Scientist: The site on this DUF4143 domain-containing protein from Eubacteriales mixes charged side chains, small hydrophobic ones and exposed loop backbone. How does a binder cover the nonpolar parts while still satisfying the polar ones?

The target is: MDTQTNTAADSLAEILHALRGIRAPIQQGEYDLHDLVRAALVESGIPCAHEVPLAPRCRIDLVCPGGIGIEIKRGQPDRKRIVMQLTRYAACGQISSLILVTERTVAVPNRIHGKPISCVCLNRLWGIAL

The starting 91-residue minibinder is: SPSSYSPYFNPSPMSPSFFAAARLLFNPEGKSVEERIELLRRYARGEGPGEPLSKRELEVLLRALRRKAARNGPTEDDRRLIEVIKELLAQ

Predicted starting complex, target first:
Amino acid sequence: MDTQTNTAADSLAEILHALRGIRAPIQQGEYDLHDLVRAALVESGIPCAHEVPLAPRCRIDLVCPGGIGIEIKRGQPDRKRIVMQLTRYAACGQISSLILVTERTVAVPNRIHGKPISCVCLNRLWGIAL
Amino acid sequence: SPSSYSPYFNPSPMSPSFFAAARLLFNPEGKSVEERIELLRRYARGEGPGEPLSKRELEVLLRALRRKAARNGPTEDDRRLIEVIKELLAQ
Repeated sequence: MDTQTNTAADSLAEILHALRGIRAPIQQGEYDLHDLVRAALVESGIPCAHEVPLAPRCRIDLVCPGGIGIEIKRGQPDRKRIVMQLTRYAACGQISSLILVTERTVAVPNRIHGKPISCVCLNRLWGIAL
Repeated sequence: SPSSYSPYFNPSPMSPSFFAAARLLFNPEGKSVEERIELLRRYARGEGPGEPLSKRELEVLLRALRRKAARNGPTEDDRRLIEVIKELLAQ
């Protein structure tokens, strides 16, 4: 009866593993990044809530078990704006850690409000796809 | 090994019916298992948010539900939903 003692850390590792396994779409150029992420989570049996309000005017793309928030950014995200957004999320008690999923590399802090920030850069994962 | 030459691309994206069905399996939202079974069958036939569920989509949902049940201990509802998906795959 000790499976509860590592639930949040196990959940984060499981979620990152699922996200890092996302493969490039066959129809290159036209894909819904949110659908790719959501499908990867479903394929791993990881439930998540979609478009979750954390506070007034503060909505995160996904929240998974263990309070693990996921924000998904397409295109060329502005670093300052992303860091401000992640800071708002990290201030919310519902969130224990955050994952930022991007197409392009963005440098963000490893921790905000003491909560770990993990990054998954899809273009780097797909860089050897032919 | 042959796996070193595997393609990195997904075969095709999942449909709106797939995500709706996944929600029924993982987020009951107050629905009885009977309601979830009925909706799953409708979505599988294309009577929901999109096209009928493909064989591939049904196989993914089955594996995902089995993984959830193994992680948490299968409930009677899980067993019933698994049997429905197996039935749909056999069609």

Colleague: We can compare variants, each against the current lead, with all substitutions in the binder. The structures and binding effects come from computation, not measurement.

Scientist: Is binding stronger or weaker with F18->Y + A64->L?

Colleague: Weaker, by prediction. Binder F18 in helix 1 and A64 in helix 3 both rest against target V42, and the variant has no reliable pose. A hydroxyl may be awkward beside valine, or leucine too bulky; this round cannot separate the two.

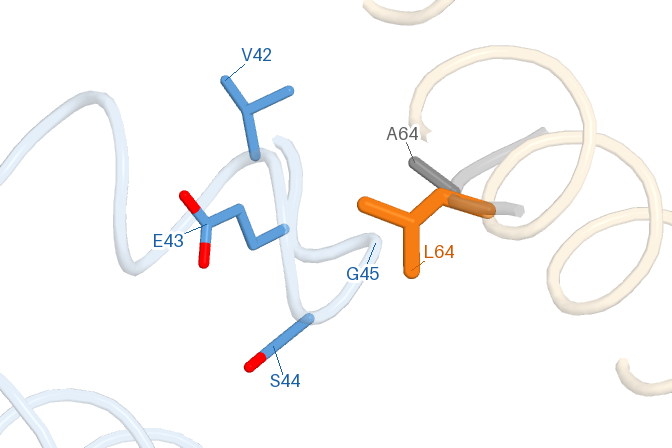
A64->L near target V42, E43, S44 and G45, with the old side chain gray, the new one orange and target residues blue. These views use one predicted model apiece and draw its polar contacts as dashes; some don't hold up in repeat predictions, and the text doesn't count them.

Scientist: Should A22->G + F26->G go into affinity maturation?

Colleague: No; it is predicted to undermine binding. In binder helix 1, A22 meets target V42 and F26 covers target G45. The variant cannot be placed confidently, perhaps because glycines remove that packing and loosen the helix.

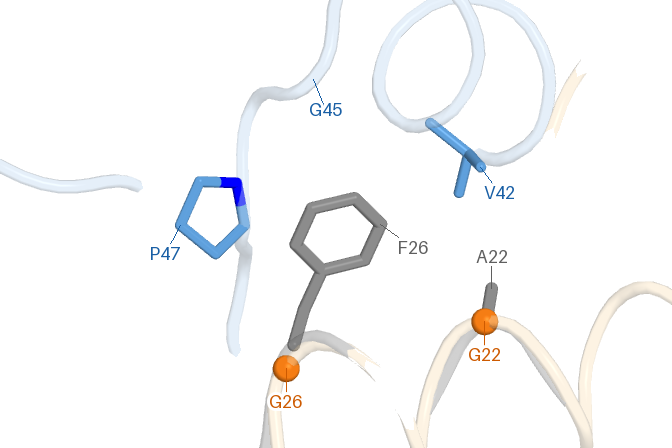
A22->G + F26->G beside target V42, G45 and P47.

Scientist: How does N10->Q + F19->Y alter the interaction?

Colleague: The modelled interaction is diminished. Binder loop residue N10 hydrogen-bonds to the backbone of target R23 and A24, while F19 in helix 1 lies against target D35, R38 and A39. Both replacements are longer, but without a dependable pose neither can be singled out.

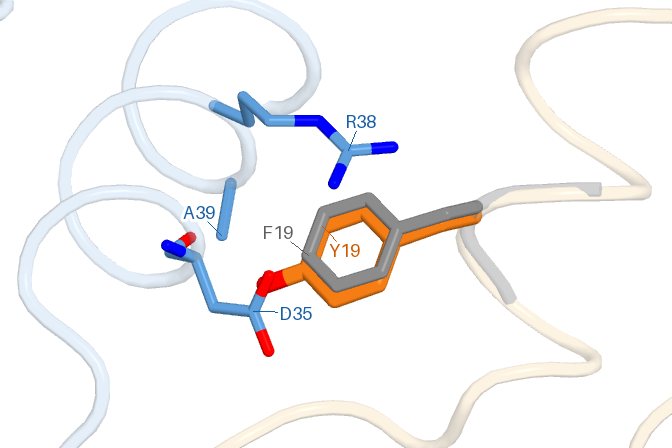
F19->Y beside target D35, R38 and A39.

Scientist: Tighter or looser after R63->D?

Colleague: Looser, in the prediction, with an uncertain pose. Binder R63, in helix 3, only grazes target E43, but an aspartate there could repel that glutamate.

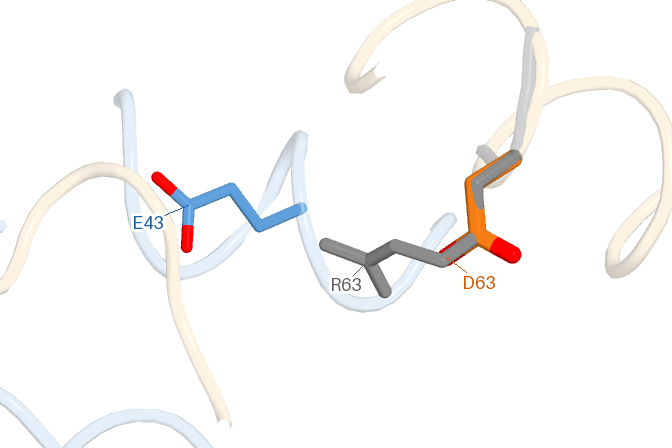
R63->D beside target E43.

Scientist: Stronger or weaker with P7->N + F18->I?

Colleague: Predicted binding is weaker. Binder loop residue P7 brushes target R23, and binder F18 covers target V42. No clear pose emerges; losing either the proline's rigidity or the ring's reach might be responsible.

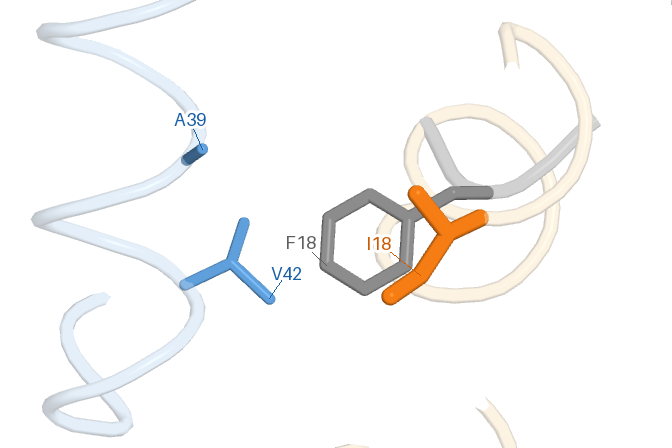
F18->I beside target A39 and V42.

Scientist: Is R63->Y worth taking forward?

Colleague: No; it is expected to hurt binding, and its placement is unresolved. Like aspartate, tyrosine removes the positive charge near target E43, which may explain both results. The starting design remains the current lead.

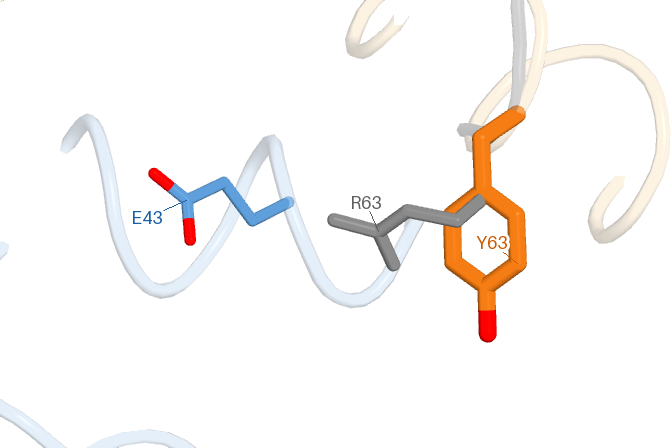
R63->Y beside target E43.

Scientist: What does Y8->L + K68->Y do to the interaction?

Colleague: It enhances the computed interaction, and both substitutions enter the current lead. Binder loop residue Y8 touches target I128, whereas L8 has no lasting partner. In helix 3, the unengaged K68 becomes a tyrosine lying against target G45 and P47. A ring plausibly suits that glycine and proline surface, but the pose also shifts, so credit stays unassigned.

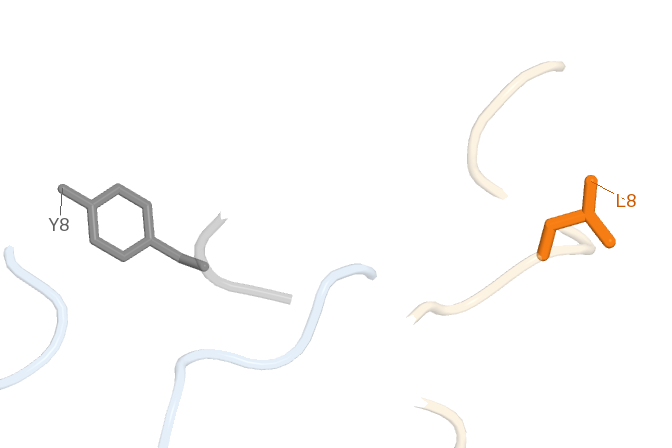
Y8->L, with no target residue close enough to draw.

Scientist: Tighter or looser after F19->L?

Colleague: Much looser, by prediction, with no trustworthy pose. Binder F19 spans target D35, R38 and A39. Leucine keeps the hydrophobicity but probably cannot cover that stretch of helix as a flat ring does.

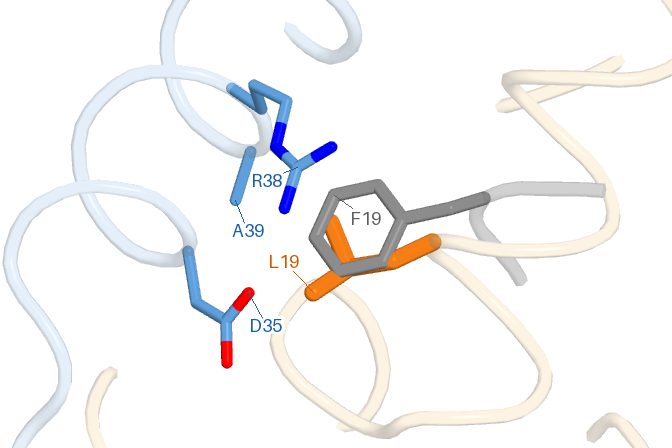
F19->L beside target D35, R38 and A39.

Scientist: Which word fits P16->K: stronger or weaker?

Colleague: Stronger, by a large predicted margin, so K16 joins the current lead. Neither residue at this helix 1 position keeps contact with the target. Nearby, binder F18 gains packing against target A39, but the contacts do not fully explain so large an effect.

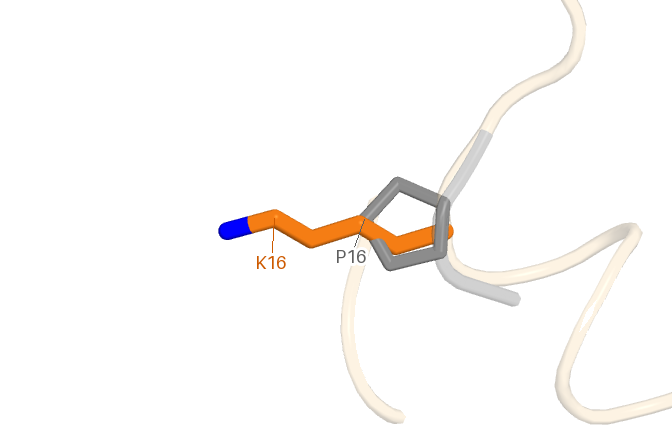
P16->K, with no target residue close enough to draw.

Scientist: Should F19->L + R63->E be carried forward?

Colleague: No; modelled binding falls sharply, and the pose is uncertain. In the current lead, R63 forms a salt bridge with target E43, which glutamate would oppose. Yet losing the binder's F19 ring is already very costly alone, so the charge reversal's share is unknown.

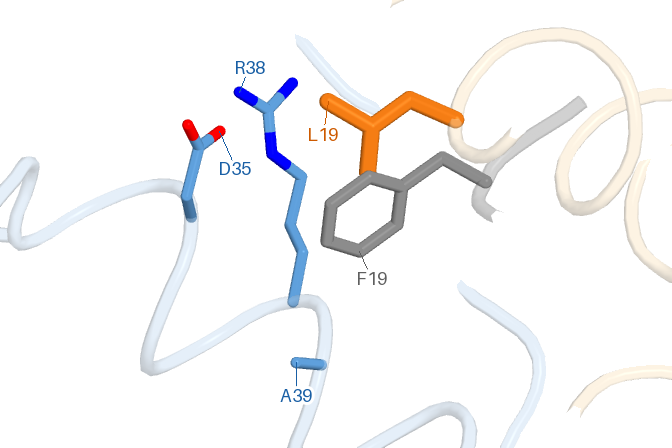
F19->L near target D35, R38 and A39.

Scientist: How does N10->W + R67->F change the interaction?

Colleague: The predicted interaction is greatly diminished. Binder N10 now nestles against target A24, P25 and I26, hydrogen-bonding to the A24 backbone. Binder R67, in helix 3, bonds to the backbone of target E43 and touches target S44. Bulky aromatics may crowd these spots and forfeit those bonds, though no reliable pose confirms it.

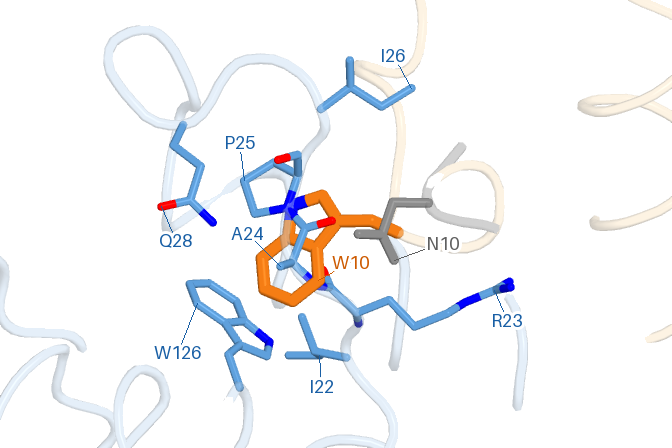
N10->W near target R23, A24, P25 and I26.

Scientist: Tighter or looser after L8->Y?

Colleague: Neither, really, in the prediction, so L8 stays. The restored tyrosine only skims target A24, P25 and I26, where leucine holds no contact. That suggests the earlier paired gain comes mainly from binder Y68.

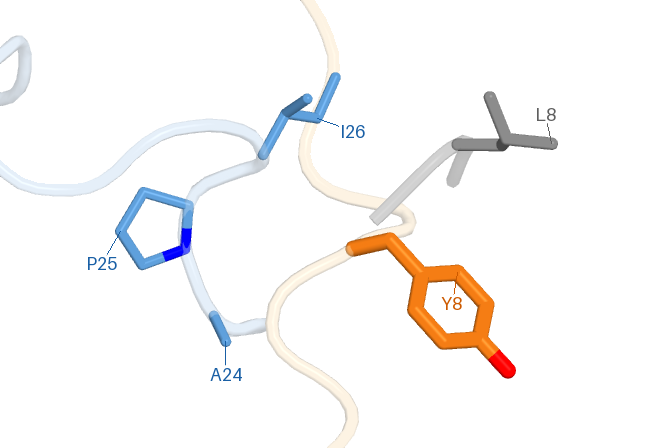
L8->Y near target A24, P25 and I26.

Scientist: Stronger or weaker with F19->Y alone?

Colleague: Far weaker, as computed, with no settled pose. Only a hydroxyl is added to the ring lying on target D35, R38 and A39. It may lack room there, or lose its water without finding a partner.

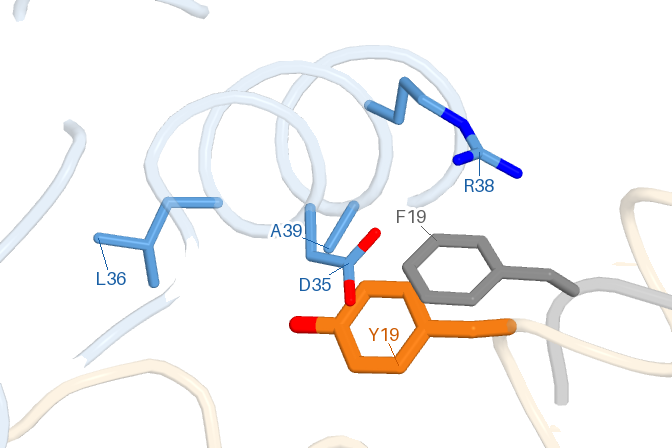
F19->Y beside target D35, L36, R38 and A39.

Scientist: Does R36->Q + Y68->K belong in affinity maturation?

Colleague: No; it is predicted to undermine binding severely. Binder position 36, in helix 2, has no stable target contact either way. K68 merely grazes target P47, where Y68 covers both G45 and P47. Binder F26 also loses target V42 and G45. Binder R67 moves its backbone bond from target E43 to S44, and binder P11 picks up target R23, apparently without compensating.

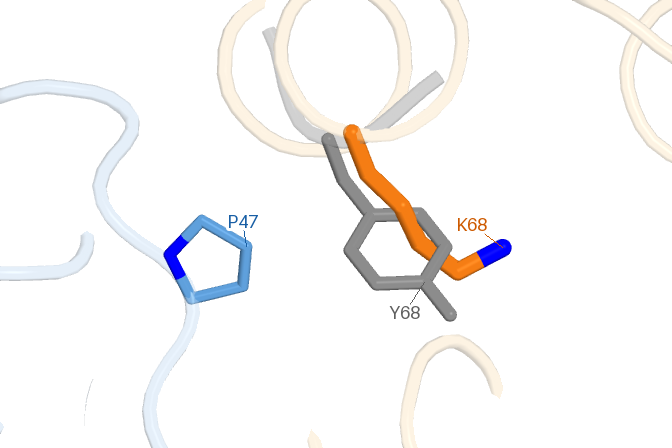
Y68->K beside target P47.

Scientist: How does F19->R affect the interaction?

Colleague: The modelled interaction is much diminished, and the pose is unresolved. Arginine might seem a partner for target D35, but target R38 is also close. Together with leucine and tyrosine, it suggests this patch prefers a flat, wholly nonpolar ring.

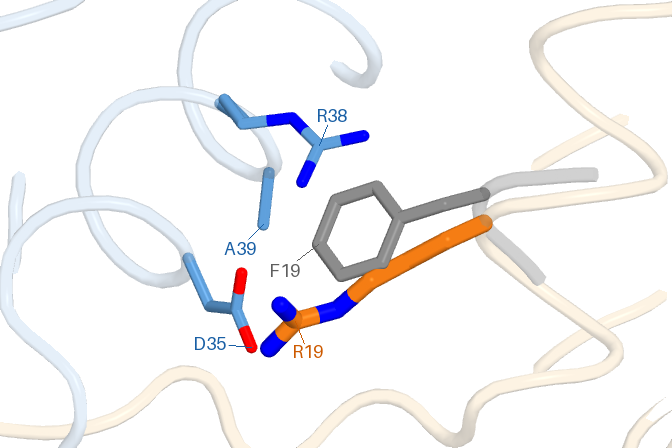
F19->R beside target D35, R38 and A39.

Scientist: Tighter or looser after Y68->L?

Colleague: Far looser, by prediction. Leucine still meets target P47 but loses target G45. This round isolates binder position 68, and suggests that the ring's breadth matters: glycine has no side chain, so an aromatic face can lie directly on its backbone.

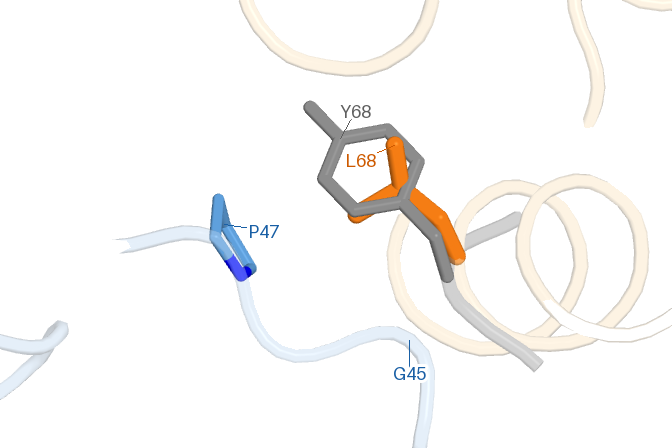
Y68->L beside target G45 and P47.

Scientist: Stronger or weaker with A64->G?

Colleague: Stronger, as modelled, and it is kept. Binder A64 presses against target V42 and E43, while G64 only brushes those and target G45. Less contact does not itself explain a gain, but removing the methyl may let helix 3 seat more comfortably. That would fit the earlier loss with leucine here, though that substitution is one of a pair.

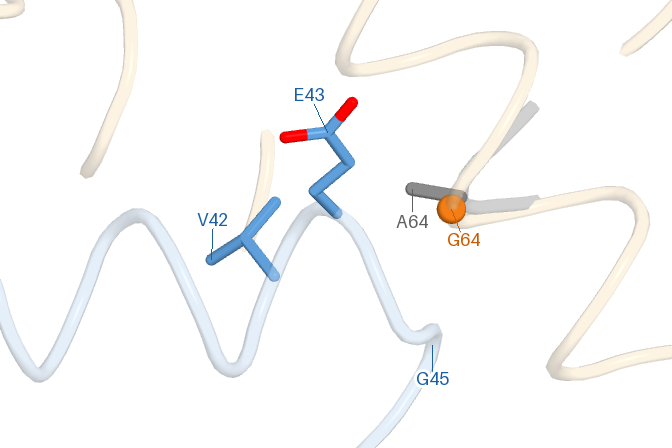
A64->G beside target V42, E43 and G45.

Scientist: Which design ranks best overall?

Colleague: The one carrying Y8->L + P16->K + A64->G + K68->Y. Its predicted binding is far better than the start's, with a confidently modelled interface.

Its sequence is: SPSSYSPLFNPSPMSKSFFAAARLLFNPEGKSVEERIELLRRYARGEGPGEPLSKRELEVLLRGLRRYAARNGPTEDDRRLIEVIKELLAQ

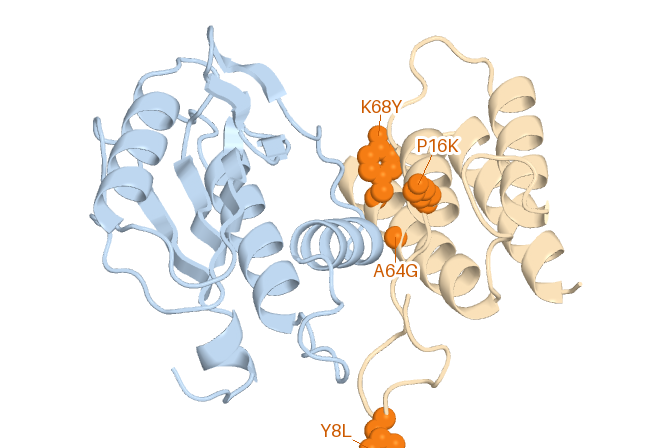
The final complex, with the target pale blue, the binder pale orange and side chains that differ from the start as orange spheres.

Scientist: So what does this target want from a binder?

Colleague: The predictions favor aromatic cover along the target helix and the loop after it. The clearest cases are binder F19 on target D35, R38 and A39, and binder Y68 on target G45 and P47. Binder F18, A22 and F26 surround target V42, though their evidence comes from paired substitutions.

Polar contacts border that patch. Binder R63 and R71 form salt bridges with target E43 and E14, respectively, and binder R67 and R71 hydrogen-bond to the target backbone from E43 to G45. Binder S3 bonds to target Q27, and binder N10 rests on target I26.

The predictions also favor glycine at binder position 64 and lysine over proline at 16, while 8 accepts leucine or tyrosine. They argue against leucine, tyrosine or arginine at 19, an acid or tyrosine at 63, and giving up the ring at 68.